The target is a YcaO domain-containing protein from Actinomycetes, possibly a single domain of it: MTEGTGRRPEVDLASGVEDVTLSILEWLGEQGVRAMIRVDAERMRDGQPAWTFAASGGPLDGGMRADGASVAECMGRALLRMREAGLAVPF

The starting binder is a nanobody: QVQLVESGGGMVQPGGSLRLSCAASGFKFGLKDMSWVRRAPGKGPEWVSTIDYSGSYIYYADSVKGRFTISRDNAKNTLYLQMNSLKPEDTALYYCARVDFDVDRGGEPLYWGQGTQVTVSS

Predicted structure:
Amino acid sequence: MTEGTGRRPEVDLASGVEDVTLSILEWLGEQGVRAMIRVDAERMRDGQPAWTFAASGGPLDGGMRADGASVAECMGRALLRMREAGLAVPF
Amino acid sequence: QVQLVESGGGMVQPGGSLRLSCAASGFKFGLKDMSWVRRAPGKGPEWVSTIDYSGSYIYYADSVKGRFTISRDNAKNTLYLQMNSLKPEDTALYYCARVDFDVDRGGEPLYWGQGTQVTVSS
Repeated sequence: MTEGTGRRPEVDLASGVEDVTLSILEWLGEQGVRAMIRVDAERMRDGQPAWTFAASGGPLDGGMRADGASVAECMGRALLRMREAGLAVPF
Repeated sequence: QVQLVESGGGMVQPGGSLRLSCAASGFKFGLKDMSWVRRAPGKGPEWVSTIDYSGSYIYYADSVKGRFTISRDNAKNTLYLQMNSLKPEDTALYYCARVDFDVDRGGEPLYWGQGTQVTVSS
């Protein structure tokens, strides 16, 4: 066992990765937008894109949904759609 | 205002093919999932197919899977339905629909065109 250099100095993976998605959800709530991210176990088993982001209400005209094979793909697609719809999503 | 104008319907024999088009205007077409819905004589509306805004995720009713192909051209604001191996039971008025989404209720085809008639008979 190496000592802990438990120091990955250039990256705080927990802080960066988790905060992006959760921070976006929190910000959407502040804008009056209801939002969720969900994984569908059956689609994952079948090799289909299993991650879904959905949002509706507030300034969104008619809501939106984005799907992806990973959380990163799903959230990237969701961000693009929200920005194209005119939301100034912090990122 | 949302406008959806379907075209390409007609009369065809069983086994034949038709291609439907839907011209969209009055909204940002590339941001919306789109569906085809059909109404057979004396019946309520039946969902046929949905394509997501990017064209990457596509869904079909079991009754048309393998025979129909939905597609979209976001540069032309146009939705398509290629219908092959047509059967008499495909006879219906076919509508293009914009799907709005609500987190609690899911996707709903709330805006429809006037429809284009498809008749499959010998």

The site spans target strands (including R34, M36, A54, M64, R65 and D67), loop residues (P49, D61 to G63) and helical residues (including E73, R77, R81 and E84). All structures and outcomes here are computed predictions, untested by experiment.

Each trial changes the parent, the best binder so far. Numbering is sequential along each chain, not by an antibody scheme.

## Trial 1: position 56

In the binder's CDR2, S56 only grazes target R77. What does S to Q at position 56 do?

The ranking hardly moves, so the parent stays. Glutamine hydrogen-bonds to R77, but binder R98 loses its salt bridge with target D61, perhaps cancelling the gain.

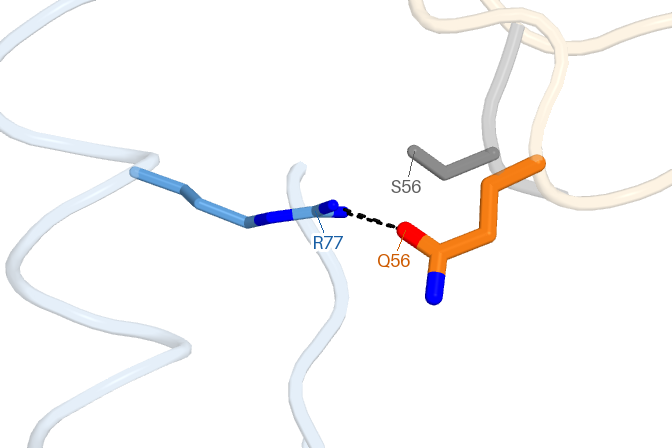
S to Q at position 56 beside target R77, with the old side chain gray, the new orange and the target blue. Dashes in these pictures mark polar contacts in a single prediction; the text follows the consensus of the predictions, so the two can differ.

## Trial 2: position 57

Binder Y57 rests against target P49, D67 and R77, hydrogen-bonding to R77 and the D67 backbone. How does Y to S at position 57 fare?

It ranks worse. The variant cannot be placed reliably, though serine is probably too short to reach these partners.

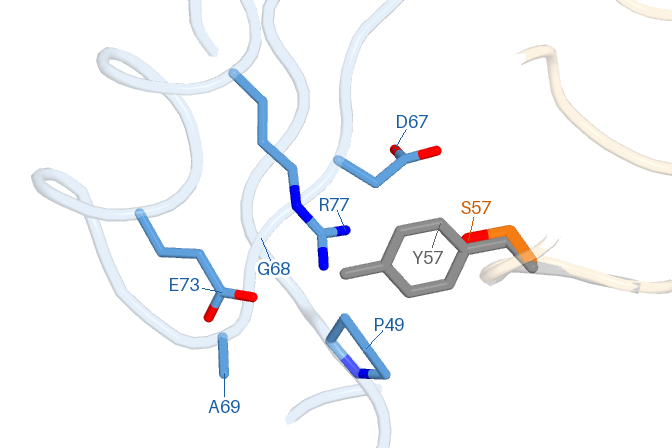
Y to S at position 57, overlaid on the parent's pose, near target P49, D67 and R77.

## Trial 3: position 100

In CDR3, binder D100 lies against target G62. What follows from D to Y at position 100?

The variant comes out behind in the prediction. Its placement is uncertain; a bulky ring may not fit so near the target's loop.

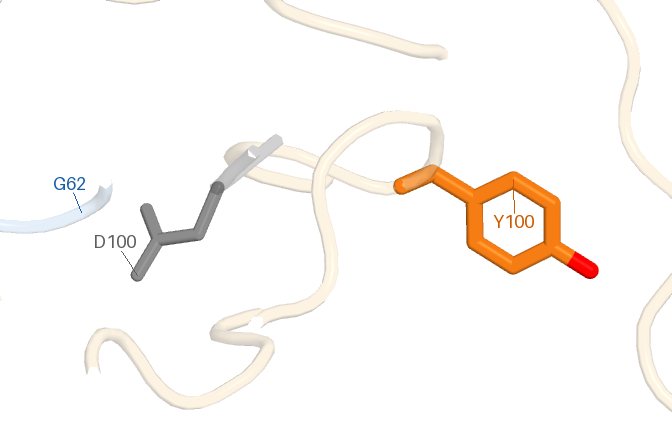
D to Y at position 100, overlaid on the parent's pose, beside target G62.

## Trial 4: position 57

Binder Y57 offers target P49, D67 and R77 a ring tipped with a hydroxyl. What about Y to F at position 57?

Phenylalanine underperforms in silico, with no dependable binding geometry. Only the hydroxyl is missing, which suggests that its hydrogen bonding matters.

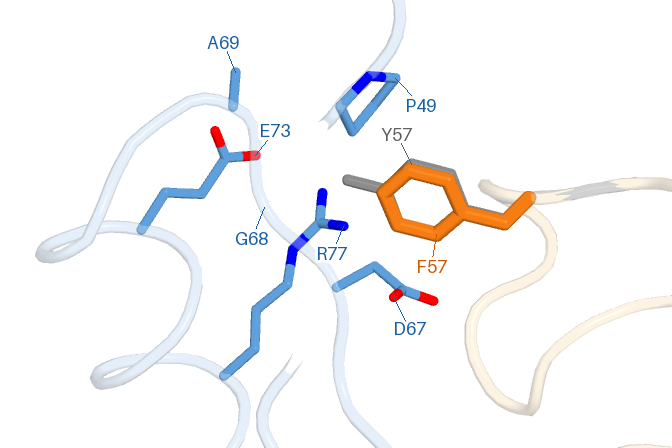
Y to F at position 57, overlaid on the parent's pose, near target P49, D67 and R77.

## Trial 5: position 57

With the same tyrosine against target P49, D67 and R77, how does Y to L at position 57 compare?

The change is predicted to be harmful. No clear pose emerges, and a branched hydrocarbon presumably replaces neither ring nor hydroxyl.

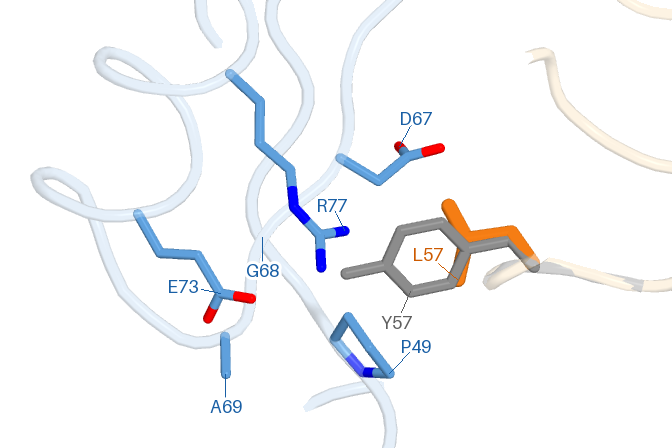
Y to L at position 57, overlaid on the parent's pose, near target P49, D67 and R77.

## Trial 6: position 101

Binder F101 nestles against target A54, M64 and R65, with a backbone-to-backbone hydrogen bond to G62. What does F to N at position 101 do?

It ranks worse, and its docking is uncertain. Small, polar asparagine probably cannot cover the largely nonpolar patch under the ring.

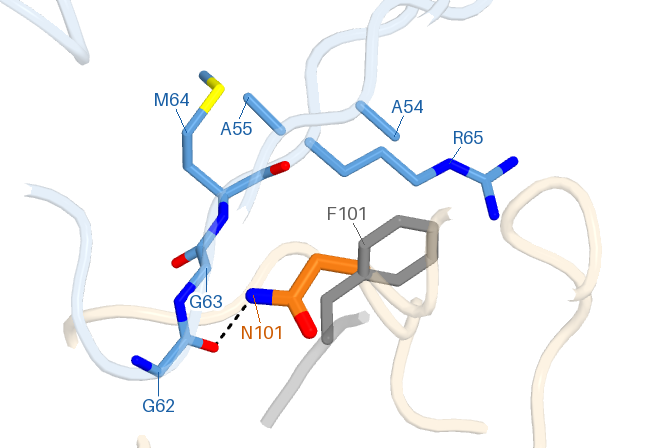
F to N at position 101, with target A54, G62, M64 and R65.

## Trial 7: position 28

In CDR1, binder K28 hydrogen-bonds to the backbone of target E84. How does K to F at position 28 fare?

The change is predicted to be harmless, but brings no gain and is not kept. Phenylalanine makes no lasting target contact, so the lysine's bond seems to contribute little.

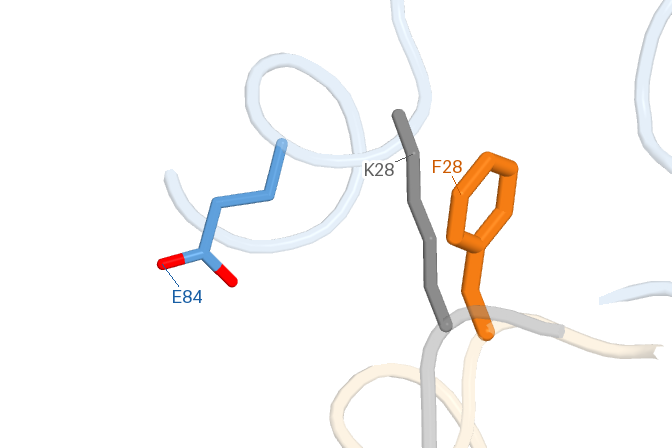
K to F at position 28, with target E84.

## Trial 8: position 53

Binder Y53, in CDR2, leans on target R81. What happens with Y to W at position 53?

The modelled interface improves, and this variant becomes the parent. Tryptophan contacts both R77 and R81, plausibly because a broader ring suits arginine's flat, charged end.

Elsewhere, binder D52 gains a salt bridge with R77, while binder L31 settles against R81 and binder K32 approaches its like charge. The binder loses salt bridges from D33 to target R81 and from R98 to target D61, plus Y57's hydrogen bond to R77.

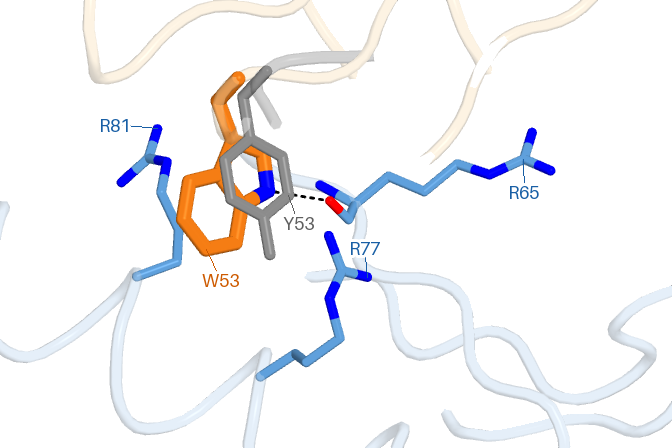
Y to W at position 53, with target R65, R77 and R81.

## Trial 9: position 59

Binder Y59, also in CDR2, hydrogen-bonds to target D67. What comes of Y to N at position 59?

It ranks far worse and cannot be positioned with confidence. Asparagine can form hydrogen bonds too, but likely lacks the reach.

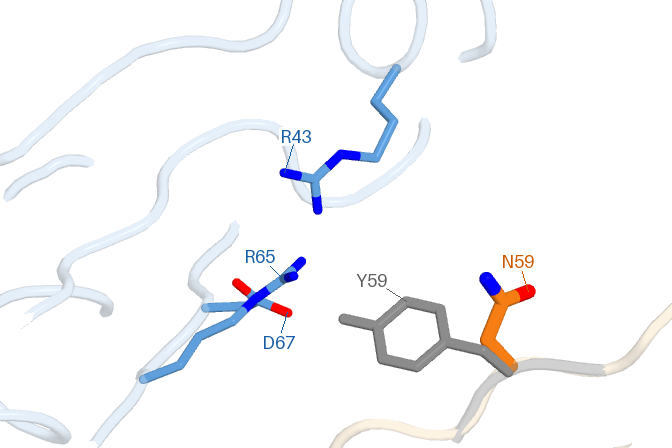
Y to N at position 59, overlaid on the parent's pose, near target R43, R65 and D67.

## Trial 10: position 56

Binder S56 still just brushes target R77. How does S to A at position 56 compare?

Alanine comes out ahead in the prediction and is carried forward. It touches R77 just as lightly, so the contacts do not explain the gain.

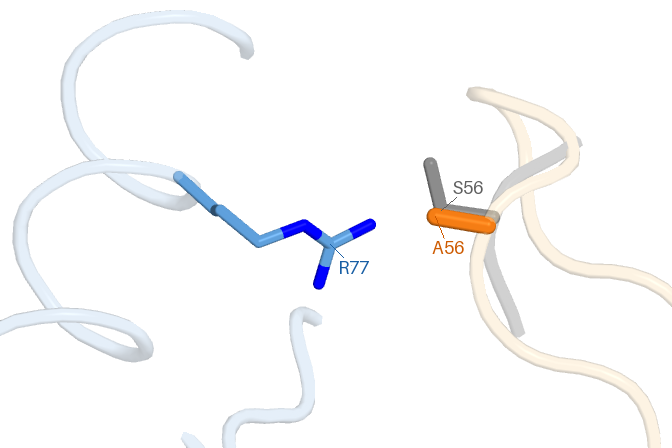
S to A at position 56, beside target R77.

## Trial 11: position 57

Binder Y57 now hydrogen-bonds to target E73 while lying against P49, D67 and R77. What does Y to K at position 57 do?

The modelled interface deteriorates sharply. Lysine forms a salt bridge with D67, but the ring's packing is gone. Among other shifts, binder D52 loses its bridge to R77 and binder R98 regains its own to target D61. Charge pairing apparently cannot replace tyrosine's fit.

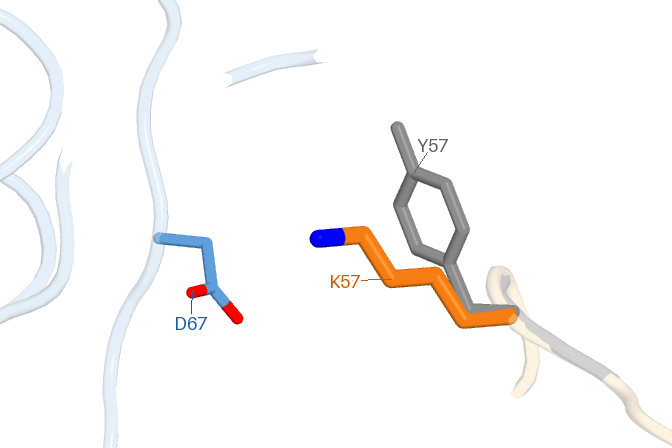
Y to K at position 57, with the parent overlaid on the new pose, beside target D67.

## Trial 12: position 31

In CDR1, binder L31 sits against target R81, E84 and A85, its backbone hydrogen-bonding to R81. What about L to Y at position 31?

This variant ranks worse. Tyrosine keeps those contacts and adds a hydrogen bond to the E84 backbone, while binder F101 trades target G63 for A54. The contacts offer no clear reason for the drop.

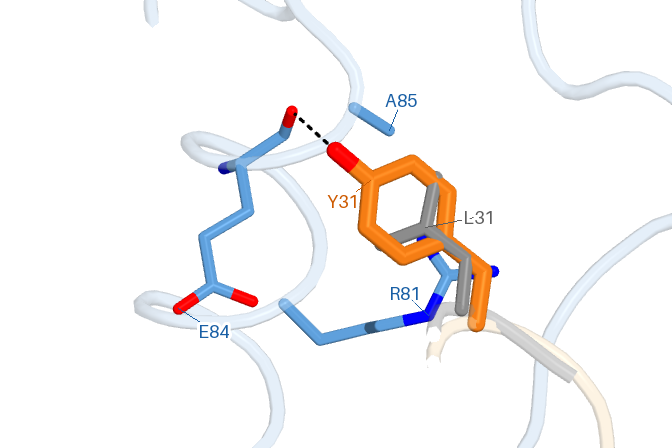
L to Y at position 31, with target R81, E84 and A85.

## Trial 13: position 32

Binder K32, in CDR1, hydrogen-bonds to the backbone of target D61 and lies near positively charged R81. How does K to F at position 32 fare?

It outperforms the parent in silico and replaces it. Phenylalanine rests on target G62. That packing, relief of charge repulsion, or both may outweigh the lost bond.

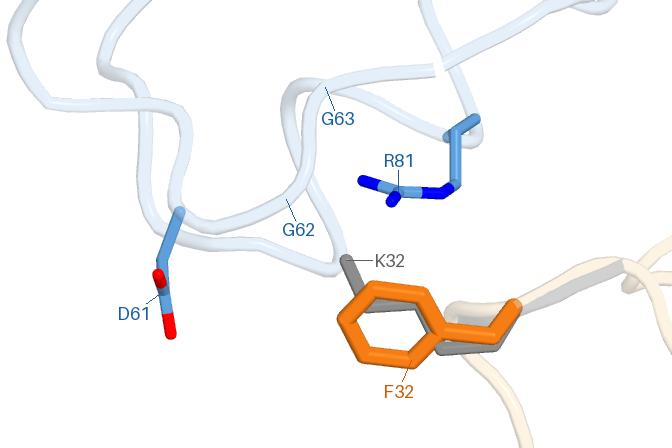
K to F at position 32, with target D61, G62, G63 and R81.

## Trial 14: position 53

Binder W53 covers target R77 and R81 and hydrogen-bonds to the R65 backbone. What follows from W to E at position 53?

Glutamate falls far behind in the prediction. It touches R81 and forms a salt bridge there, but loses R77 and R65. Aromatic breadth seems worth more here than opposite charge.

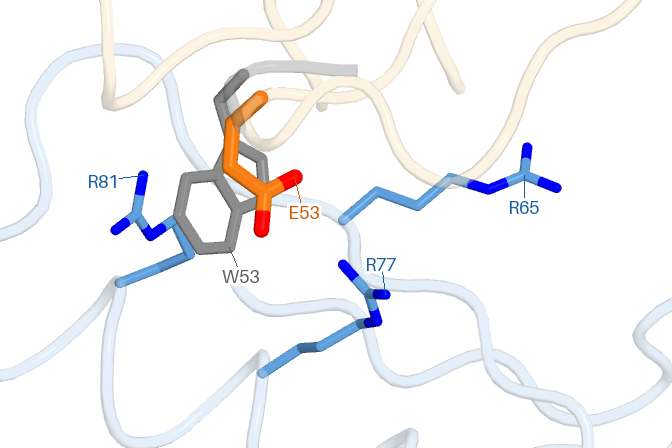
W to E at position 53, with target R65, R77 and R81.

## Trial 15: position 54

Binder S54, in CDR2, hydrogen-bonds to target R77. What does S to V at position 54 do?

The change is predicted to be very harmful. Valine merely skims R77, binder D52 loses its salt bridge there, and binder W53 loses its bond to target R65. The small hydroxyl may hold this network in place.

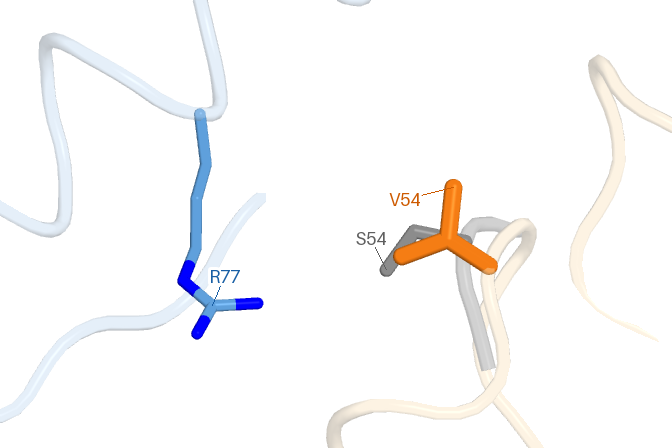
S to V at position 54, beside target R77.

## Trial 16: position 57

In the current parent, Y57 still meets target P49, D67 and R77 and bonds to E73. How does Y to S at position 57 fare here?

It ranks far worse. Serine finds no stable contact, and binder D52, W53 and S54 lose their polar links to the target, suggesting that tyrosine supports its CDR2 neighbours.

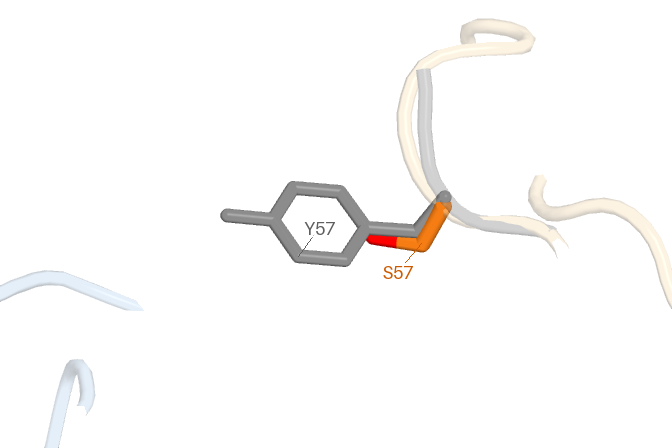
Y to S at position 57, with the parent overlaid on the new pose and no target residue close enough to draw.

## Trial 17: position 57

Given that same packing and bond to target E73, what happens with Y to F at position 57?

The variant underperforms heavily in silico and has no trustworthy pose. Again, the ring alone appears insufficient.

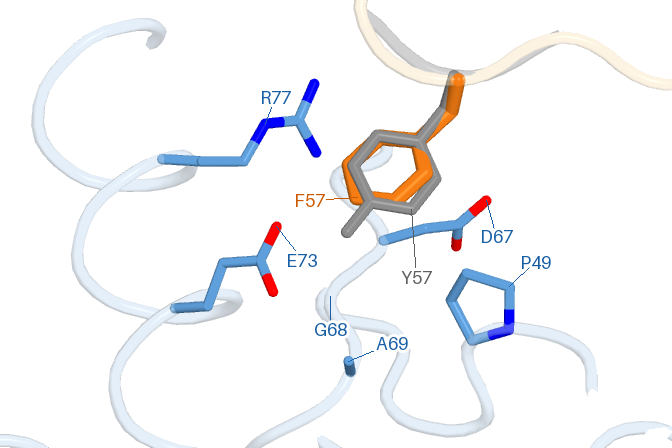
Y to F at position 57, overlaid on the parent's pose, near target P49, D67, E73 and R77.

## What the target favors

The best design comes from trial 13: QVQLVESGGGMVQPGGSLRLSCAASGFKFGLFDMSWVRRAPGKGPEWVSTIDWSGAYIYYADSVKGRFTISRDNAKNTLYLQMNSLKPEDTALYYCARVDFDVDRGGEPLYWGQGTQVTVSS

It carries Y to W at position 53, S to A at position 56 and K to F at position 32. It ranks far better than the start, and its interface is predicted with moderate confidence.

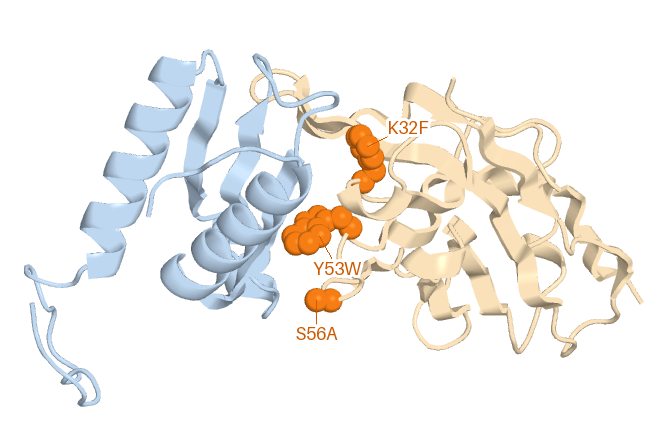
The final complex, with the target pale blue, the binder pale orange and the changed side chains as orange spheres.

The predictions favor a CDR2 fitted around target D67, R77 and R81: a broad aromatic at binder position 53, a small hydrogen-bonding serine at 54, alanine at 56, and tyrosines at 57 and 59. Position 57 appears to need both ring and hydroxyl. In CDR1 they favor leucine at 31 and phenylalanine at 32, while 28 seems more tolerant. In CDR3 they favor compact D100 and aromatic F101.

Other modelled contacts go untested: binder D52 pairs with target R77, binder D102 and D104 pair with target R34, and binder V103 lies against target R34, M36, A54 and A55.

The predictions argue against larger side chains at 31, 54 and 100, and against trading the interface's aromatic residues for smaller or charged ones, even when a salt bridge results.